Interviewer: The target is the MmcQ protein: MNRGELESFIVENFGVDADYPWARYPTHAVFRHGDNRKWFALIMDVPRNRLGLQGAEPLAVLNVKCDPFLIGSLREEPGCFPAYHMSKDTWITVALDGSVADGMIAMLLDMSYQLTASKTRGSRTK

The starting design is a 65-residue minibinder: SLLRIYLRYLRNARDPSFSRATRFLRPVLIRMIRAGIDPDADVDDDDGDDDDEVFERRMRRDLRQ

In silico complex, binder last:
């Protein structure tokens, strides 16, 4: 799944439009809950070498909030990395270059969305 | 809950992309059960209030380089 496909998927499946809070970084997209303002997804470009990959060209990545029990396993998953610019204890960074299966990305988004949802809304509606 | 997510994607396991998600989650769920951790329990997100501050601080640090 590439960045464009991911942005469309989030809008269609979660009903949340991207927010671009930094004029200096027009490609950094934030997806947040409207009621509690929490972030559940962040899309940004990261130089490949900042993720330990070869090269310096930008790579589109997704940051998602993660169940603490999954963090260790996700860090070993191909295409998943220790969180970039987010808390490494609670977030994971995911490459949007096709190395991670679409269903895997969908699962991680669903997990992040549920983790960050308002307890009044999230705990009663599912 | 990780169990509810697993069951949702198990119904989609005919699609190879969803099959990867279920193959990833299954051994984790088994490990949770063996450790006495409820895979159907919801996890609280009590640290999300400062994510934007953490991100902006780290982004500014990188710009100085």
């Amino acid at each position: 799944m590439n960045r464009g496909e991911l942005e469309s998927f989030i809008v269609e499946n979660f009903g949340v439009d991207a927010d671009y809070p930094w004029a200096r970084y027009p490609t950094h997209a934030v997806f947040r809950h409207g009621d509690n303002r929490k972030w559940f997804a962040l899309i940004m470009d990261v130089p490949r070498n900042r993720l330990g990959l070869q090269g310096a060209e930008p790579l589109a990545v997704l940051n998602v909030k993660c169940d603490p029990f999954l963090i260790g396993s996700l860090r070993e998953e191909p295409g998943c990395f220790p969180a970039y610019h987010m808390s490494k204890d609670t977030w994971i960074t995911v490459a949007l270059d096709g190395s991670v299966a679409d269903g895997m990305i969908a699962m991680l988004l669903d997990m992040s969305y549920q983790l960050t949802a308002s307890k009044t809304r999230g705990s009663r509606t599912k | 809950s990780l169990l509810r997510i697993y069951l949702r994607y198990l119904r989609n396991a005919r699609d190879p992309s969803f099959s990867r998600a279920t193959r990833f989650l299954r051994p984790v769920l088994i490990r949770m059960i063996r450790a006495g951790i409820d895979p159907d329990a919801d996890v609280d997100d009590d640290d999300g209030d400062d994510d934007d501050e953490v991100f902006e601080r780290r982004m500014r640090r990188d710009l100085r380089q």

How does it sit?

Designer: Every structure and binding effect here is computed, not measured. The binder's first two helices cover a largely hydrophobic patch around target F69, L70, M107 and M111. An acidic loop passes target K38 and K65, and the third helix lies against target W22, Y25, W39 and H85.

Interviewer: In each step, mutated residues are the binder's and their partners are the target's. Is binding lost with S17→R, D47→P, D49→E and D52→E? In the loops, S17 grazes A101 through M104, D47 pairs with K65 and D49 brushes K38; helical D52 touches W39.

Designer: No, predicted binding is preserved, and the starting design stays. R17 makes a backbone hydrogen bond with G103 and E52 a salt bridge with R32, perhaps offsetting the bridge lost with D47.

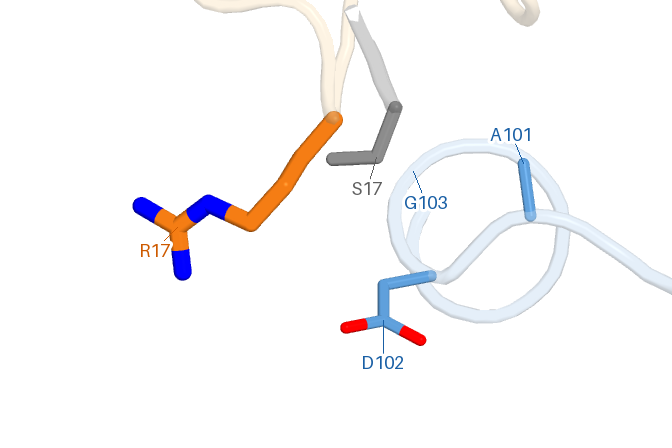
S17→R is shown with the old side chain gray, the new one orange, and target A101, D102 and G103 blue. These views use one predicted model apiece and draw its polar contacts as dashes; only those that persist from model to model count as bonds in the text.

Interviewer: What happens with R20→H and D49→L? R20, in helix 2, pairs with E77 and touches A101, while D49 skims K38.

Designer: Predicted binding stays level, so neither is kept. H20 hydrogen-bonds to E77 and touches M104, which may substitute for the salt bridge.

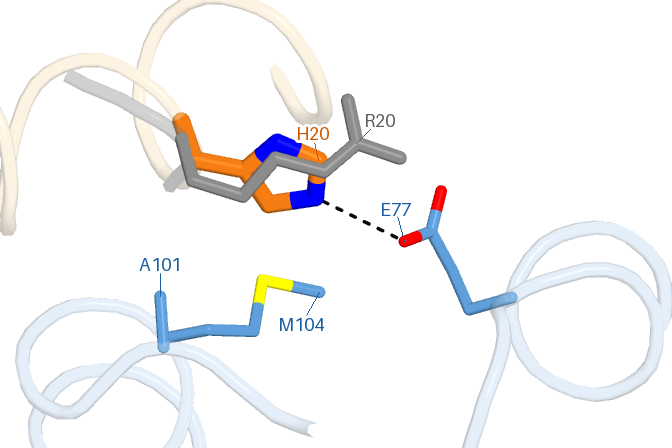
R20→H is shown with target E77, A101 and M104.

Interviewer: Evaluate S17→N, R20→S and E56→F: better, worse or equivalent? S17 makes only glancing contact, R20 pairs with E77, and E56 in helix 3 hydrogen-bonds to W22.

Designer: Far worse in the prediction, with no reliable placement. Removing polar contacts from two helices together may cost too much.

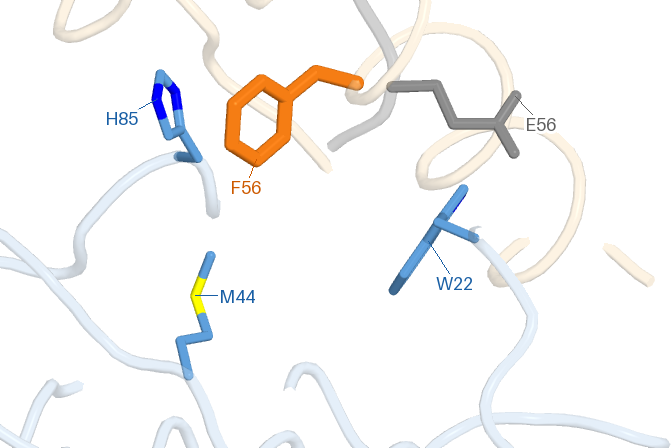
E56→F is shown with target W22, M44 and H85.

Interviewer: How do V28→S and E56→P affect affinity? V28, in helix 2, rests against F69 and L70, and E56 bonds to W22.

Designer: Predicted affinity falls sharply, and the pose is uncertain. Serine probably suits that greasy patch poorly, and proline may disrupt helix 3.

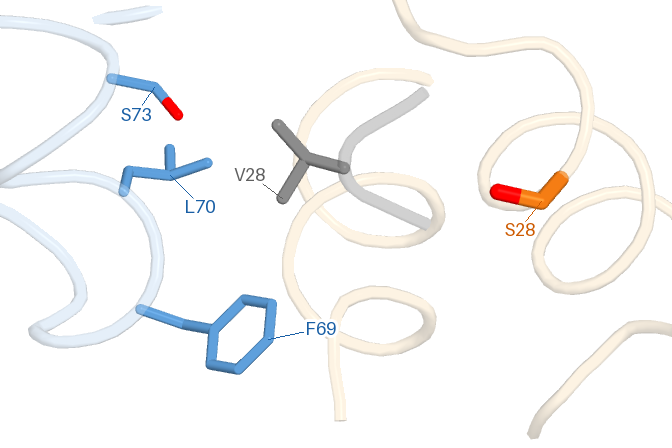
V28→S is overlaid on the earlier pose beside target F69, L70 and S73.

Interviewer: Could D45→L, D52→E and M59→R boost binding? Loop residue D45 pairs with K38 and K65; in helix 3, D52 touches W39, and M59 touches W22 and Y25.

Designer: Yes, predicted binding improves, making this the best design so far. L45 lies against K65, P68 and L115, E52 stays on W39, and R59 hydrogen-bonds to Y25 and touches H85. Nonpolar loop packing and the new hydrogen bond may both contribute.

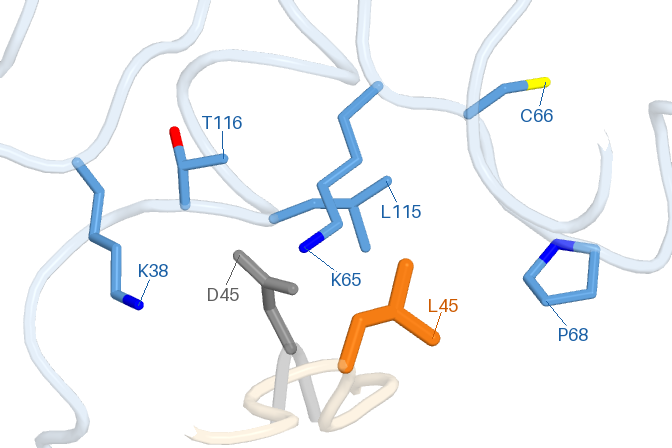
D45→L is shown with target K38, K65, P68 and L115.

Interviewer: Say what R8→H and N12→F, in helix 1, do to the interaction. R8 forms a salt bridge with D110, while N12 has no stable partner.

Designer: They tighten the modelled interaction, and both carry forward. H8 only grazes D110 and F12 finds no lasting partner, so the contacts don't explain the gain.

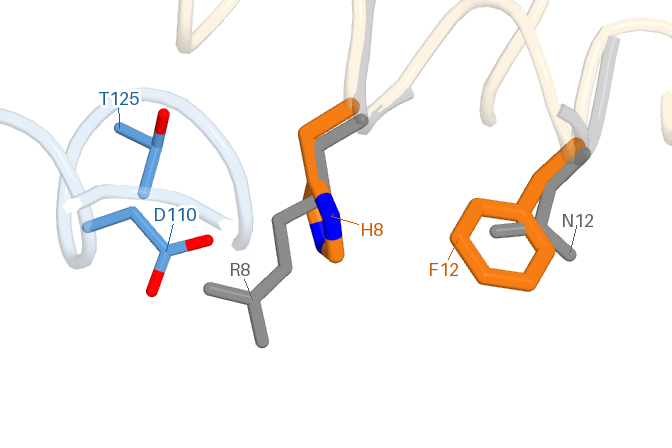
R8→H and N12→F are shown with target D110 and T125.

Interviewer: Is binding lost with R11→A, A21→Q and R58→K? R11 has no regular partner, A21 in helix 2 nestles against M104 and M107, and R58 in helix 3 touches H85 and M86.

Designer: Yes, predicted binding declines steeply. K58 keeps both partners, but Q21 trades M107 for A101, and binder L2 and I5 lose hydrophobic contacts. Glutamine may be too bulky for alanine's space.

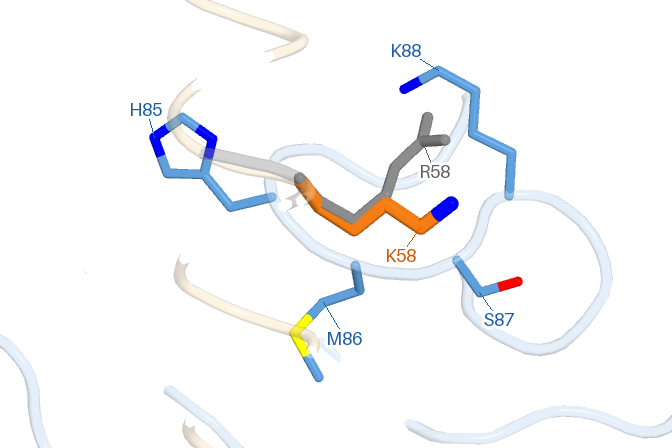
R58→K is shown with target H85, M86, S87 and K88.

Interviewer: What happens with L25→W, E52→V and R58→F? L25, in helix 2, touches L70 and M107; E52 touches W39, and R58 meets H85 and M86.

Designer: Predicted binding deteriorates badly, with no dependable pose. Tryptophan may crowd the hydrophobic patch, though any of the three could be responsible.

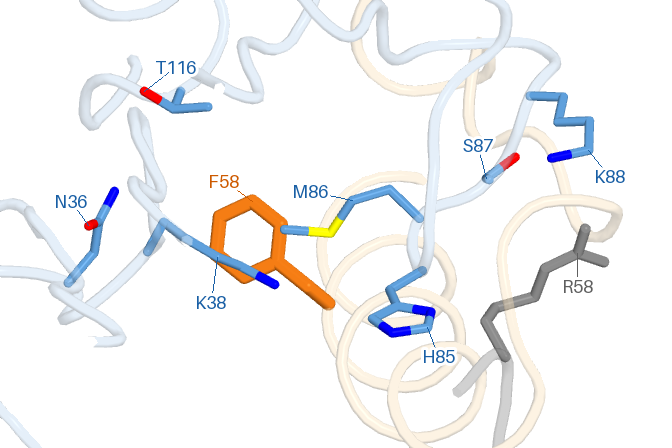
R58→F is overlaid on the earlier pose near target H85, M86 and K88.

Interviewer: Are R4→K, L25→Y and R59→Y better, worse or equivalent? R4 lacks a stable partner, L25 touches L70 and M107, and R59 hydrogen-bonds to target Y25.

Designer: Far worse, as modelled. Both tyrosines retain the packing partners, but position 59 loses its hydrogen bond and binder F24 loses M107. The missing bond or crowding along helix 2 could explain it.

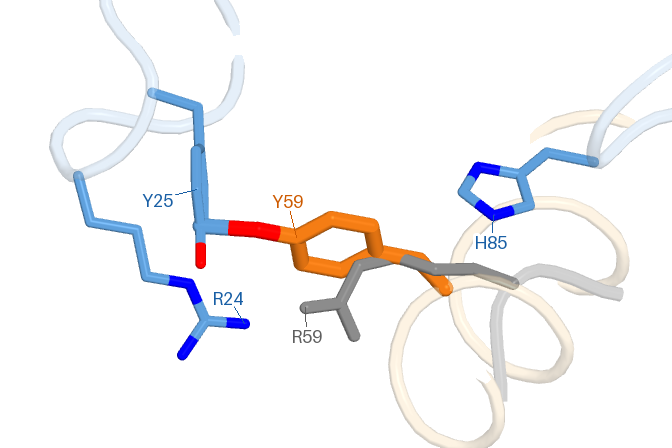
R59→Y is shown with target R24, Y25 and H85.

Interviewer: Evaluate the effect on affinity of D51→K and D62→E, in helix 3. D51 hydrogen-bonds to the W39 backbone; D62 bonds to R50 and H85 and touches Y84.

Designer: Computed affinity drops greatly, and no trustworthy pose emerges. Lysine may be repelled near target K38 and K65, while the longer glutamate may misalign the bonds to H85.

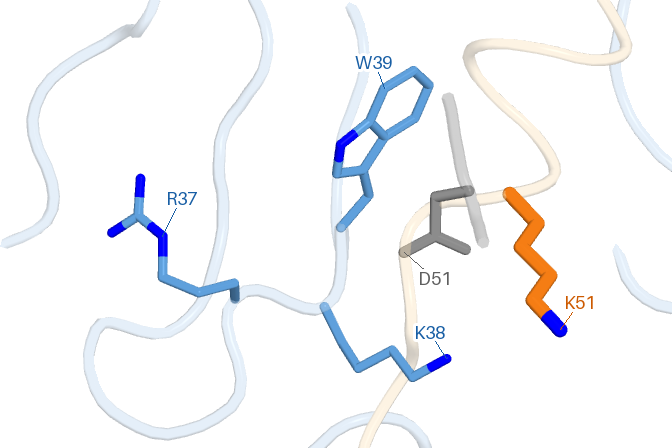
D51→K is overlaid on the earlier pose beside target R37, K38 and W39.

Interviewer: Could I5→T, L45→D and D46→L boost binding? I5, in helix 1, touches M107, M111 and Q114; L45 meets K65, P68 and L115, and D46 pairs with K38.

Designer: No, they reduce predicted binding. D45 regains its lysine salt bridges but loses P68, L46 has no steady partner, and T5 loses Q114. The restored bridges apparently cannot cover those losses.

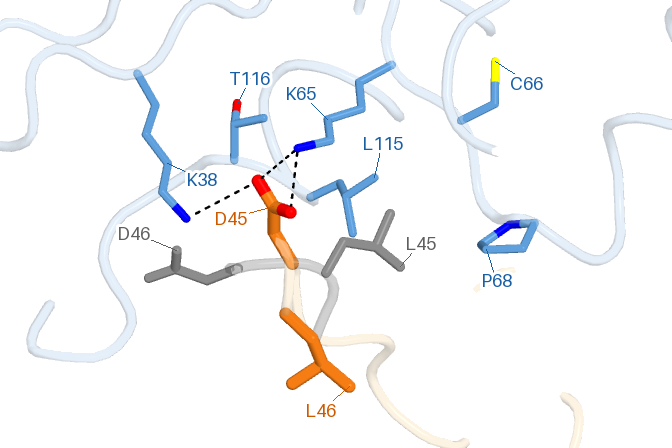
L45→D and D46→L are shown with target K38, K65, P68 and L115.

Interviewer: What do I5→V and H8→N do to the interaction? I5 reaches M107, M111 and Q114, while H8 brushes D110.

Designer: They loosen it in the prediction. N8 still brushes D110, and V5 keeps the methionines but misses Q114, suggesting that isoleucine's extra carbon matters.

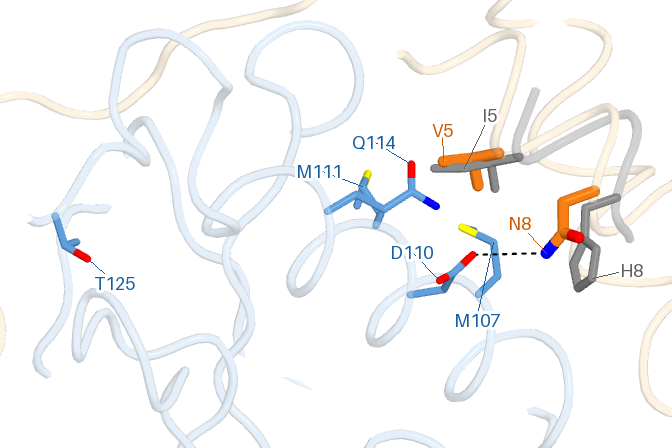
I5→V and H8→N are shown with target M107, D110, M111 and Q114.

Interviewer: Is binding lost with Y9→I and E52→D? Y9, in helix 1, lies against M107 and hydrogen-bonds to D110 and the A106 backbone; E52 touches W39.

Designer: Yes, predicted binding falls steeply, leaving the placement unresolved. The starting design accommodates D52, so losing tyrosine's ring and hydroxyl is the likelier cause.

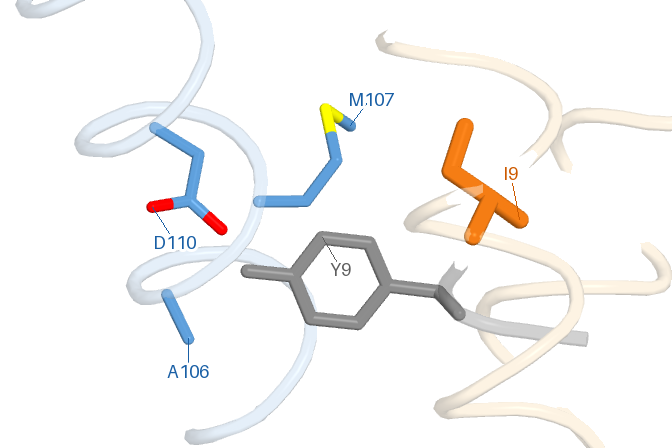
Y9→I is overlaid on the earlier pose beside target A106, M107 and D110.

Interviewer: What happens with S17→E, F18→Y, I30→R and D49→S? S17 skims A101 through M104, F18 in helix 2 touches G103, I30 has no stable partner, and D49's backbone bonds to K38.

Designer: Predicted binding improves, and this becomes the best design so far. E17 hydrogen-bonds to the backbones of D102 and G103, despite D102's negative charge. Y18 and S49 keep the old contacts, and R30 adds none. Anchoring the loop at position 17 may help, but its share isn't isolated.

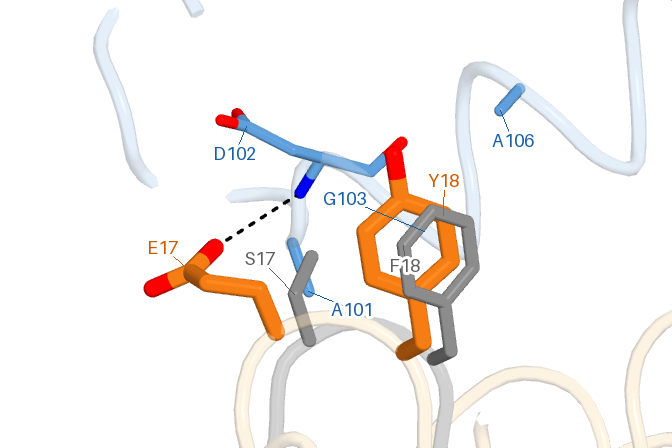
S17→E and F18→Y are shown with target A101, D102, G103 and A106.

Interviewer: Evaluate E17→S with R59→M: better, worse or equivalent? E17 bonds to D102 and G103; R59 bonds to Y25 and touches H85.

Designer: Far worse, by prediction. S17 keeps only the G103 bond, M59 touches W22 and Y25 without hydrogen bonding, and binder D51 leaves W39. The lost hydrogen bonds plausibly matter.

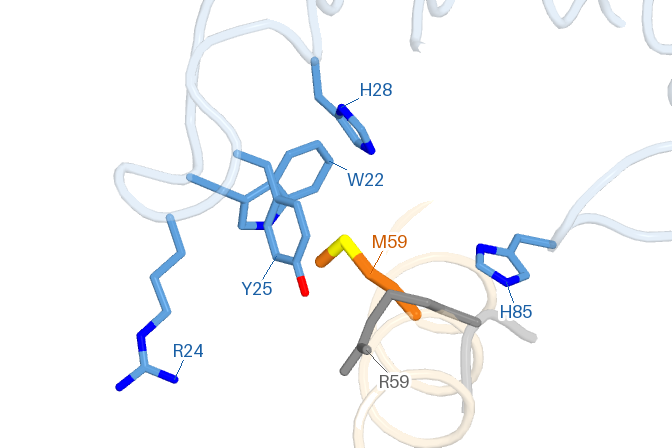
R59→M is shown with target W22, R24, Y25 and H85.

Interviewer: How do L2→V, E52→D and R59→H affect affinity? L2, in helix 1, touches D67, L70 and M111; E52 meets W39, and R59 meets Y25 and H85.

Designer: Predicted affinity decreases greatly. D52 and H59 add polar contacts, but V2 retains only D67, and binder D62 loses Y84 and the H85 backbone. Those losses probably outweigh the additions.

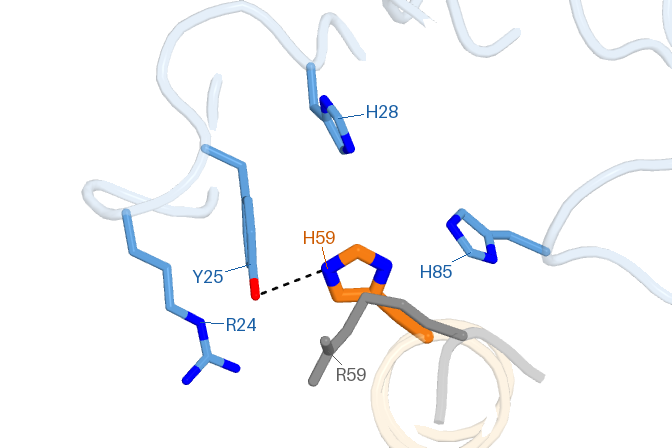
R59→H is shown with target R24, Y25, H28 and H85.

Interviewer: Could I5→T, Y9→W, F24→L and R59→H boost binding? F24, in helix 2, spans L70, S73, L74, E77, M104 and M107. I5 touches M107, M111 and Q114, Y9 bonds to A106 and D110, and R59 to Y25.

Designer: No, predicted binding is much weaker. H59 bonds to Y25 and H85, but T5 keeps only M107, W9 loses tyrosine's hydrogen bonds, and L24 misses M107. The first two helices probably fit less snugly.

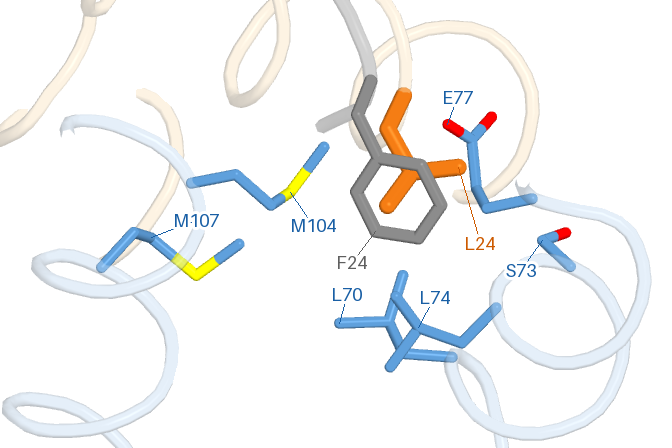
F24→L is shown with target L70, L74, M104 and M107.

Interviewer: Say what E17→F, S49→Y, V54→L and F55→T do. E17 bonds to D102 and G103, and S49 to K38. In helix 3, V54 grazes H85, and F55 sits among W22, W39, L42 and H85.

Designer: They greatly loosen the predicted interaction, and the pose is unsettled. Threonine probably cannot fill that aromatic pocket, though the other mutations may contribute.

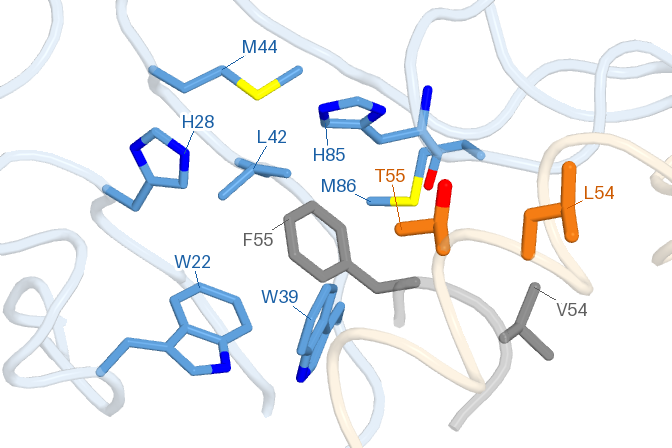
F55→T and V54→L are overlaid on the earlier pose near target W22, W39, L42 and H85.

Interviewer: Which design comes out best overall?

Designer: The one carrying R8→H, N12→F, S17→E, F18→Y, I30→R, D45→L, D49→S, D52→E and M59→R. It is predicted to bind far better than the start, with a confidently modelled interface.

Its sequence is: SLLRIYLHYLRFARDPEYSRATRFLRPVLRRMIRAGIDPDADVDLDDGSDDEEVFERRRRRDLRQ

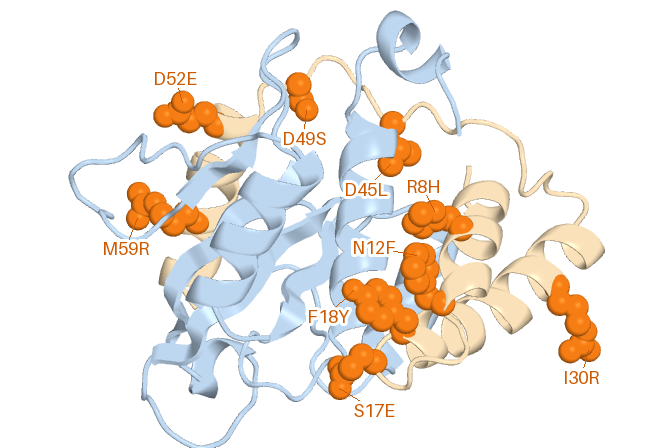
The final complex shows the target in pale blue and the binder in pale orange, with side chains that differ from the start as orange spheres.

Interviewer: What does this target want from a binder?

Designer: Mutations come in groups, so preferences at single positions are inferences. Against the target's hydrophobic helices, the predictions favor full-sized aliphatic residues at binder L2, I5, L25 and V28, a small A21, an aromatic F24 and a hydrogen-bonding Y9. In the binder's loops, they favor E17 reaching the target backbone and nonpolar L45 beside target P68 and L115. Along helix 3, they favor F55 in the aromatic pocket, with D51, E56, R59 and D62 supplying hydrogen bonds.

They disfavor shrinking the hydrophobic anchors, adding bulk at binder positions 21 or 25, putting proline in helix 3, and placing a positive charge at position 51.